# Fitting a nanobody to a haloarchaeal lyase

A binder at this site on L-malyl-CoA/beta-methylmalyl-CoA lyase (citE1) from Haloarcula marismortui faces mixed chemistry. Prolines and aromatic rings lie among hydroxyl groups and charged side chains, so it must cover nonpolar surface without stranding polar groups away from water.

Target sequence: MTRLCRTFQTAPAAIPNDNSAKFLVSGLTSKGFQAPDWLVPDIEDGTAPSMKDEAVDNIIEHIPDHADDFAGDILPRVEWAYDDANARERGIEQVTRLAEAVGEELDGFVFPKVGRLDDVRDAAGVIADAERDAGLPEGTLEMAIILETAPGRSDLREICQYATDSRLSGLVFGPVDYTAELGGRTLDGERPRWDGLLEALSNETSAADIVAIGGPFDQLFHERAGVTYYNAEGYADQVAYEATIGIDGSWSLHPKQTEQANRIHMPTVEEMERDLHKIESFNEAKREGTGAVVVDGQMVDEATYKNFANTVKTVRAIDETHPAQTEAYYDDDLLARARDVELIFG

Starting nanobody (VHH): QVQLQESGGGLVQPGGSLRLSCAASGYTFDHWEMSWVRQAPGEGREWVSYISESGGSTYYADSVKGRFTIARDNVKNTLYLLMDSLKSDDTAVYYCAMGYNVWYMGTYRHGMDVWGQGTQVTVSS

Here is the predicted structure of the unmutated complex.
């Protein structure tokens, strides 16, 4: 397993408000199931053009105050666009400033609107240069990109193959900009579904052993009897679909969405009990001198054992980062078994 | 998990006053816009008042403007509704509600997510 990212929560780094860092600080201080695996301070589309410098200043000011208490990873989304030299120049400056000022507290950067593979290599080069200039070890800062352009989609396979020995650790789908670039439309309230793209994303990222992250869910509310309500069911349906097709994480616009996505991406109690039972039975059989055993009608050998071990590794990764979540989700006995079981094959 | 609990309702004479409270637990309270909504017997819910996260912006339904005051204490995680000059038409169950606020595509988007159980206000001679 390469990286834990059940949730990719964007938080505008500056907004036109008396407390311009409001959502950034909210993300940094979230607790329990509202704490995302990846917090994305957003300089790009989440921040107005006149406030980009303030967004960078807010990140520099607030990250050191909260990073020690924030369990997840912090990856700002900087400005970038494959076809806009001014956006690229601003992105380079943002990466450079952030790496110098708070690079030891950051885990990487998110680059929007990437083009073909060469543009992705250029973005990785910006991070590498910033690491060197800031005195950070090579590879300290990871990269995620947003797949939201026609050229990026065309090079999806090549970009994922590049990731196998680079700092690129995740691809995120950006449906709004992608639809706009293709000239897509909303007709009679029907939004593009992009299911085929999501399936391709899952396939190509799995082949490269990196994370795939779904796009934001912007049907945030529905109205009943003159009152506007949060659309919890709609978001849960999108996250469940993403999980069923092998997307590793979901885009969150708010700690409420983060809570829903974190829970949905957890291995279930049933999955954990089943897989622990098979691991424990195999370990006992191996102590007795056999390399395979039938458990509940299924042959458990070294190859199938690794599948069950992945469930435990996933739970352990969540538990290491967010013990409050695993302690709330699993009973004490089940969690203790997951923590303690020996993984003979990994 | 966010929970809201209203209190302070009761029976009052016309022209009287009440202060409603709404205690919030869970999430960081100062991230949330808050509203009071009421429901009179046999009627749908009616929005009464709104307050921004910081308390800097407030709005009122025309039926209560000048008589009701919404306030919040972000240290105590408590929302208030001060009701003066009460009329029989103010008789209702009063709910506090927490807004779900998102900054997305350059705009605030909001709706109500979490509701309290309500507190009864009865204005009767």
């Amino acid at each position: 397993m390469t990286r834990l990212c059940r949730t990719f929560q964007t938080a505008p780094a500056a907004i036109p408000n008396d407390n311009s860092a409001k959502f950034l600080v909210s993300g940094l201080t979230s607790k329990g199931f509202q704490a995302p695996d990846w917090l994305v301070p957003d300089i790009e589309d989440g921040t107005a053009p006149s406030m980009k410098d303030e967004a960078v200043d807010n990140i520099i000011e607030h990250i050191p105050d909260h990073a020690d208490d924030f369990a997840g990873d912090i990856l700002p989304r900087v400005e970038w666009a494959y076809d806009d030299a001014n956006a690229r120049e601003r992105g380079i400056e943002q990466v450079t400033r952030l790496a110098e000022a708070v690079g030891e507290e950051l885990d990487g950067f998110v680059f929007p609107k990437v083009g073909r593979l060469d543009d992705v290599r250029d973005a990785a080069g910006v991070i590498a240069d910033a690491e060197r200039d800031a005195g950070l070890p090579e590879g300290t800062l990871e990269m995620a990109i947003i797949l939201e352009t026609a050229p990026g989609r065309s090079d999806l396979r090549e970009i994922c193959q590049y990731a196998t020995d680079s700092r690129l650790s995740g691809l995120v789908f950006g449906p709004v900009d992608y639809t706009a670039e293709l000239g897509g439309r909303t007709l009679d309230g029907e939004r593009p579904r992009w299911d085929g793209l999501l399936e391709a994303l899952s396939n190509e990222t799995s082949a490269a052993d990196i994370v795939a992250i779904g796009g934001p869910f912007d049907q945030l509310f529905h109205e009943r009897a003159g009152v506007t309500y949060y659309n919890a069911e709609g978001y849960a349906d999108q996250v469940a679909y993403e999980a069923t097709i092998g997307i590793d994480g979901s885009w969150s616009l708010h700690p409420k969405q983060t809570e829903q996505a974190n829970r949905i991406h957890m291995p279930t109690v049933e999955e954990m009990e089943r897989d622990l039972h098979k691991i424990e039975s195999f370990n006992e059989a191996k102590r007795e001198g056999t390399g395979a055993v039938v458990v509940d009608g299924q042959m458990v050998d070294e190859a199938t054992y690794k599948n069950f071990a992945n469930t435990v590794k996933t739970v352990r990764a969540i538990d290491e980062t967010h013990p409050a979540q695993t302690e709330a989700y699993y009973d004490d006995d089940l969690l203790a078994r997951a923590r303690d079981v020996e993984l003979i094959f990994g | 998990q966010v929970q809201l609990q209203e209190s302070g309702g009761g029976l009052v004479q016309p022209g009287g006053s009440l202060r409603l409270s709404c205690a919030a637990s869970g999430y960081t309270f100062d991230h949330w816009e808050m509203s009071w909504v009421r429901q009179a017997p046999g009627e749908g819910r009616e929005w009464v008042s709104y307050i921004s996260e910081s308390g800097g912006s407030t709005y009122y339904a025309d039926s209560v403007k000048g008589r009701f005051t919404i306030a919040r204490d972000n240290v105590k995680n408590t929302l208030y509704l001060l009701m003066d000059s009460l009329k029989s038409d103010d008789t209702a169950v009063y709910y506090c509600a927490m807004g779900y606020n998102v900054w997305y595509m350059g705009t605030y988007r909001h709706g109500m997510d979490v509701w309290g159980q309500g507190t009864q206000v009865t204005v009767s001679s």

All structures and outcomes here are computed, and none has been checked by experiment. Residues are numbered sequentially along each chain, not by an antibody scheme. Each candidate carries mutations in the binder and is compared with its parent, the best design so far.

## The middle of CDR3

Q: The starting design has no reliably modelled position on the target, so its contacts are unknown. What does Y104→T do in CDR3?

A: It gives a poorer predicted binder. This candidate cannot be placed reliably either, so contacts offer no explanation.

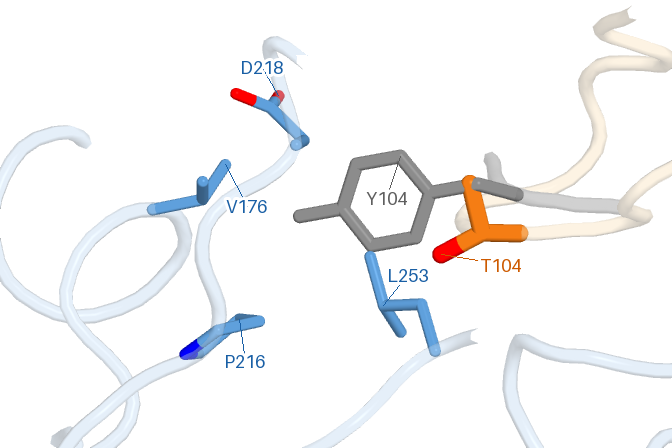
Y104→T, with the old side chain gray, the new one orange, and target V176, P216, D218 and L253 blue. Each close-up shows one of several predicted models, with close polar atoms joined by dashes; only those that persist from model to model count as bonds in the text.

Q: The neighboring W103 also has no known partners. How does W103→R fare?

A: By the model, it is less likely to bind. Its placement remains uncertain, as does the reason, and the starting design stays the parent.

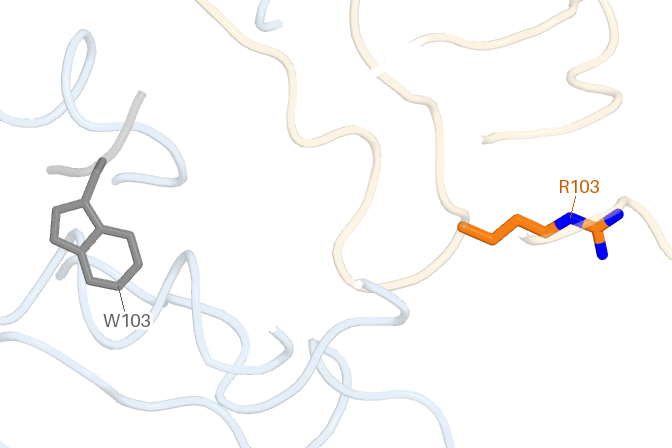
W103→R, with the old binder laid onto the new pose and no target residue near enough to draw.

Q: What happens with N101→T/W103→Y, again at positions whose contacts are unknown?

A: This candidate is a far better predicted binder and becomes the parent. Y103 settles against target P12, I15, P16 and F23, while T101 only grazes target F23 and H254. A tyrosine ring plausibly suits that nonpolar patch, although the effects of the two mutations cannot be separated.

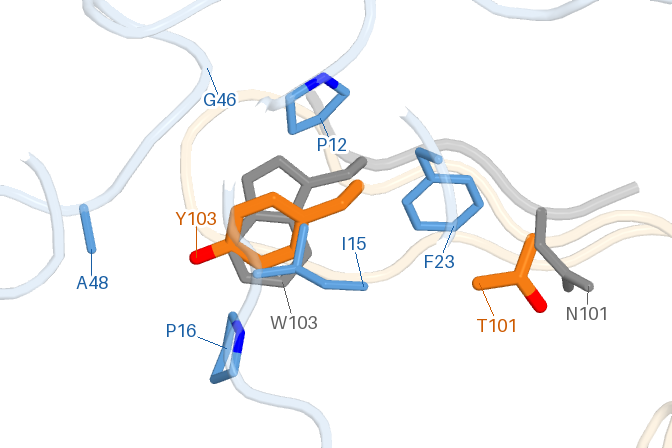
N101→T/W103→Y beside target P12, I15, P16 and F23.

## CDR3 against the target's rings and K256

Q: Binder Y100 rests against target H254 and K256. What follows from Y100→L?

A: Predicted binding is about the same, and the parent stays. Leucine keeps those partners and adds target F221 and Y230. Binder Q1, Y27 and T28 gain contacts too, but framework W115 leaves target V227 and Y229, so gains and losses may cancel.

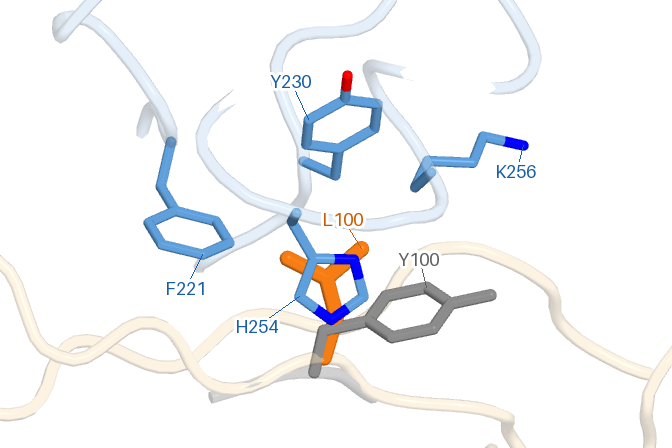
Y100→L among target F221, Y230, H254 and K256.

Q: Y100→T puts a small polar side chain in place of the same ring beside target H254 and K256. How does it compare?

A: The model finds it about as likely to bind as the parent, which is retained. T100 touches target Y230 and H254, while binder W32 picks up target K256. Tyrosine apparently offers little net advantage over these smaller residues.

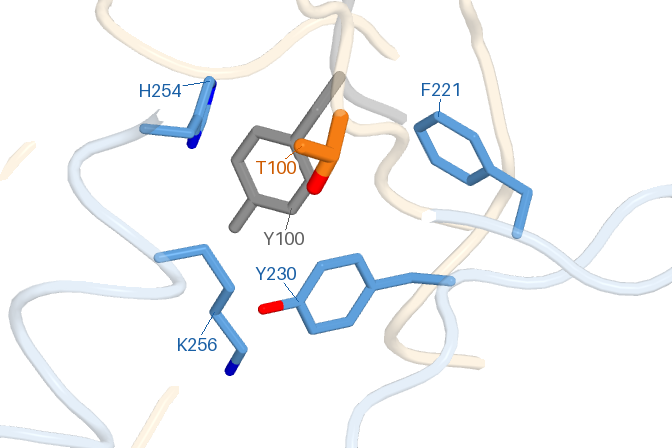
Y100→T among target F221, Y230, H254 and K256.

Q: Binder Y103 covers target P12, I15, P16 and F23, and binder Y104 lies against target D218 and L253. What does Y103→W/Y104→T do?

A: The result is a far poorer predicted binder that can no longer be placed with confidence. Tryptophan may be too bulky for its patch, threonine too short to replace a ring, or both.

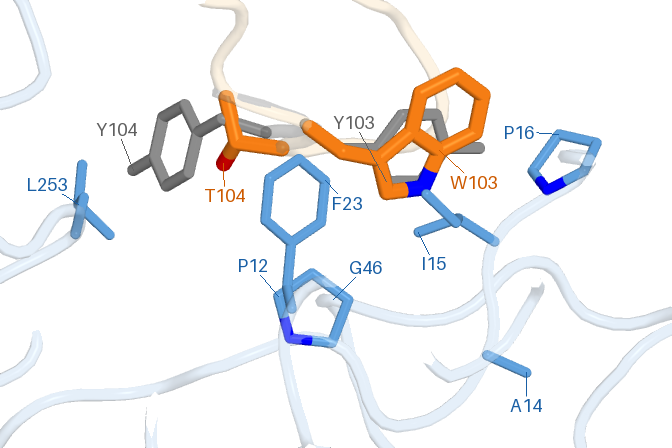
Y103→W/Y104→T near target P12, I15, P16, F23 and L253.

Q: Binder D113, late in CDR3, touches target Y230 and forms a salt bridge with target K256. What is the effect of D113→W?

A: Binding becomes less likely, by the model. Tryptophan still meets both residues but cannot pair with the lysine's charge. Losing the salt bridge probably outweighs the contacts gained by binder H31, W32 and R109.

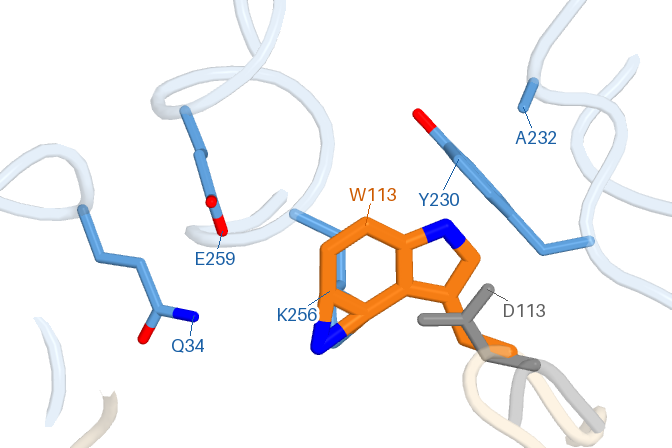
D113→W near target Q34, Y230, K256 and E259.

Q: Binder V102 sits against target L220 and H254, and binder Y103 against the patch around target P16. How does V102→T/Y103→W fare?

A: The model rates it far less likely to bind and finds no dependable placement, so the parent stands. Threonine may bring a hydroxyl into a nonpolar contact. Every variant with W103 lacks a reliable placement, which casts suspicion on tryptophan, but neither mutation is tested alone.

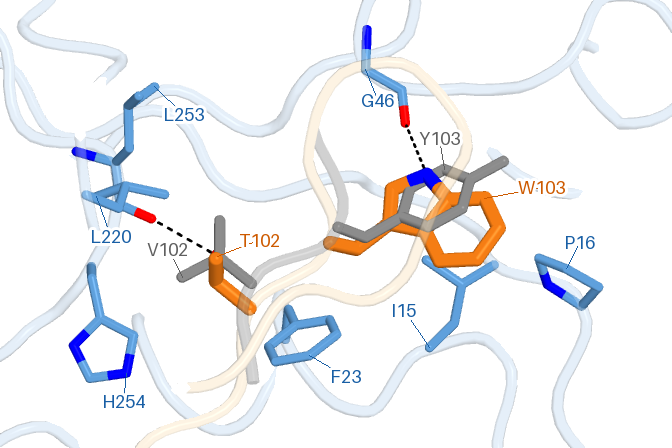
V102→T/Y103→W near target I15, P16, F23, L220 and H254.

Q: Y100→F removes the hydroxyl from the binder ring that meets target H254 and K256. What is the outcome?

A: A far better predicted binder results, and it becomes the parent. F100 keeps those neighbors and reaches target F221 and Y230, while binder W32 gains target K256. Leucine reaches the same residues as phenylalanine without benefit, and the W32 contact also appears with threonine, so contacts alone do not explain the gain. A flat ring with no hydroxyl to accommodate probably fits this aromatic cluster best.

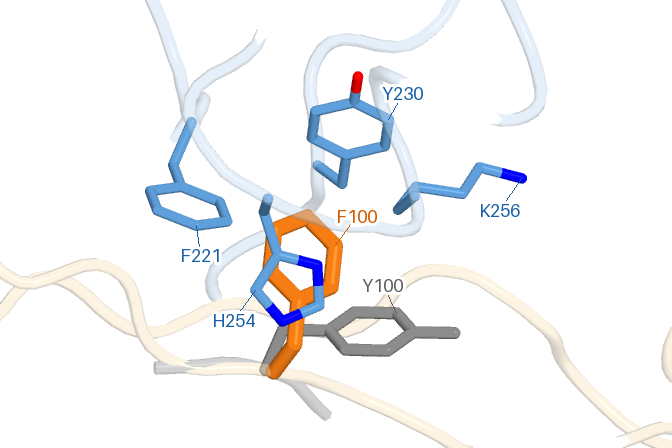
Y100→F among target F221, Y230, H254 and K256.

## CDR1 and CDR3 near the target's N-terminal region

Q: In CDR1, H31 leans on target T29, while binder Y103 covers target P12, I15, P16 and F23. What comes of H31→Q/Y103→H?

A: It is a poorer predicted binder and is set aside. Q31 hydrogen-bonds to target S30. H103 keeps target P12 and bonds to the backbone of target G46, but gives up I15, P16 and F23. Binder Y108 also loses its hydrogen bond to target P16. The new polar contacts may not repay the lost nonpolar cover.

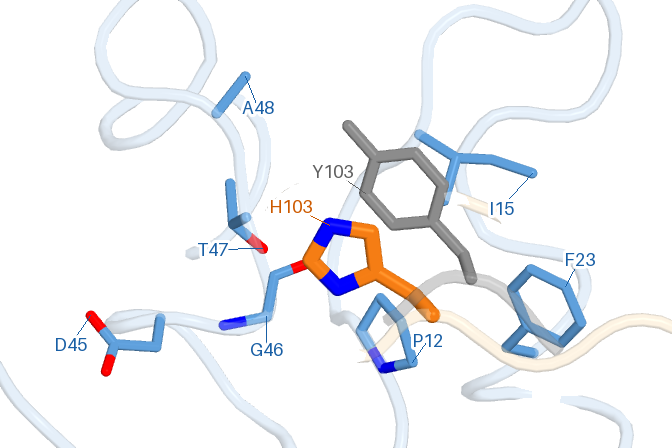
Y103→H beside target P12, I15, F23 and G46.

Q: Binder H31 touches target T29, and M98, at the base of CDR3, has no consistent partner. What does H31→R/M98→R do?

A: This candidate is more likely to bind, by the model, and both mutations pass into the new parent. R31 hydrogen-bonds to target S26, T29 and S30, including the backbone of S26. R98 lies near target K256, a pairing of like charges that would normally be unfavorable. The R31 network is therefore the more plausible source of the gain, though no candidate isolates it.

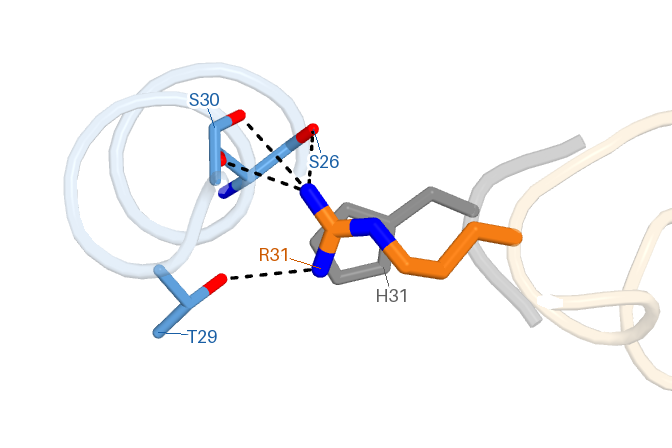
H31→R beside target S26, T29 and S30.

## The returning side of CDR3

Q: Binder Y108 lies against target I15 and P16 and hydrogen-bonds to the P16 backbone. Binder D113 touches target Y230 and pairs with target K256. How does Y108→W/D113→Q compare?

A: It is a far poorer predicted binder. W108 keeps the nonpolar contacts and adds target F23 but lacks the backbone bond, while Q113 loses the salt bridge and only brushes target Y229 and Y230. Binder R31 also loses its bonds to target S26 and T29. Together these polar losses probably outweigh new contacts from framework R45.

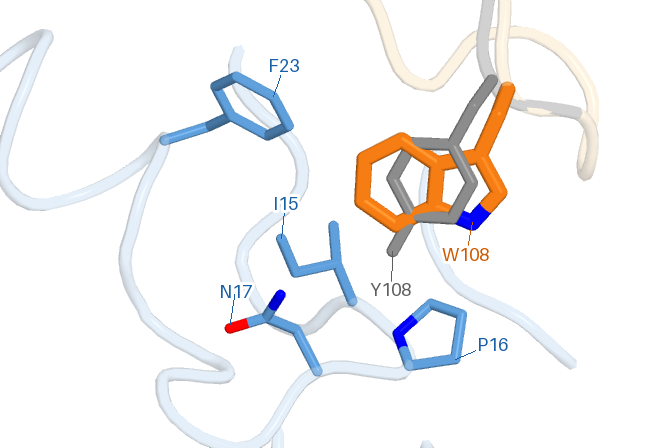
Y108→W beside target I15, P16, N17 and F23.

Q: Binder G111 makes only glancing contact with target F221 and T228. What happens with G111→F?

A: The model makes it far less likely to bind. The ring presses against target L220, F221 and T228, and binder E33 gains a salt bridge to target K22. However, binder R31 shifts toward target T29 and loses its bonds to S26 and S30. Added bulk, or the loss of glycine's backbone freedom, may disturb how the whole nanobody sits.

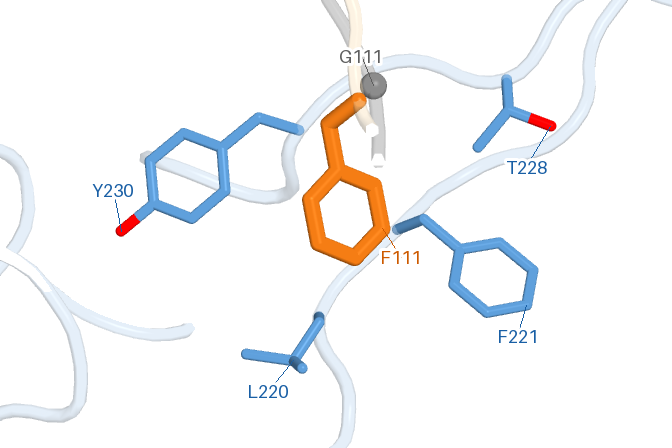
G111→F beside target L220, F221, T228 and Y230.

Q: Binder Y103 spans target P12, I15, P16 and F23, whereas binder H110 just skims target F221 and T228. What does Y103→N/H110→V bring?

A: The candidate is a far poorer predicted binder, so the parent is kept. V110 skims the same residues, but N103 retains only target P12. Binder F100 loses target F221, binder V102 loses target H254, and binder Y108 loses its backbone bond. Removing the ring at 103 seems the likelier cause, though valine may contribute.

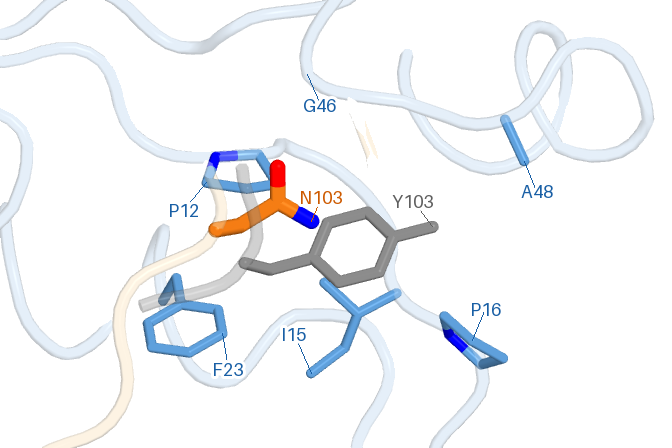
Y103→N beside target P12, I15, P16 and F23.

## The whole interface

The best design carries H31→R/M98→R/Y100→F/N101→T/W103→Y. It is a far better predicted binder than the start, with a confidently modelled interface.

Its sequence: QVQLQESGGGLVQPGGSLRLSCAASGYTFDRWEMSWVRQAPGEGREWVSYISESGGSTYYADSVKGRFTIARDNVKNTLYLLMDSLKSDDTAVYYCARGFTVYYMGTYRHGMDVWGQGTQVTVSS

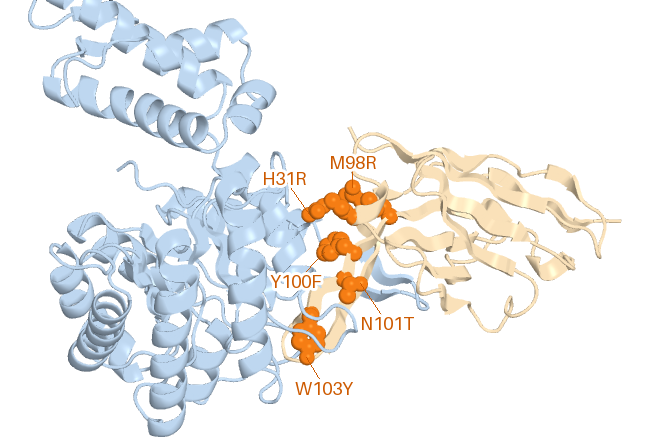
The final complex, with the target pale blue, the binder pale orange, and side chains that differ from the start as orange spheres.

The predictions favor a CDR3 that fits rings to two patches: phenylalanine at 100 for target F221, Y230, H254 and K256, and tyrosine at 103 for target P12, I15, P16 and F23. Binder W32, V102, Y104, R109 and W115 extend the contact surface.

Around this core, they favor matched polar groups: arginine at 31 for target S26, T29 and S30, tyrosine at 108 for the target P16 backbone, and aspartate at 113 for target K256. Binder E53 pairs with target K22, and binder M112 makes backbone hydrogen bonds with target T228 and Y230, though neither position is varied.

The predictions disfavor a bulky ring at binder position 111 and loss of the negative charge at 113. On the less direct evidence of paired mutations, they also disfavor tryptophan or smaller polar residues at 103. Extra contacts tend not to improve predicted binding when they cost an existing salt bridge or hydrogen-bond network.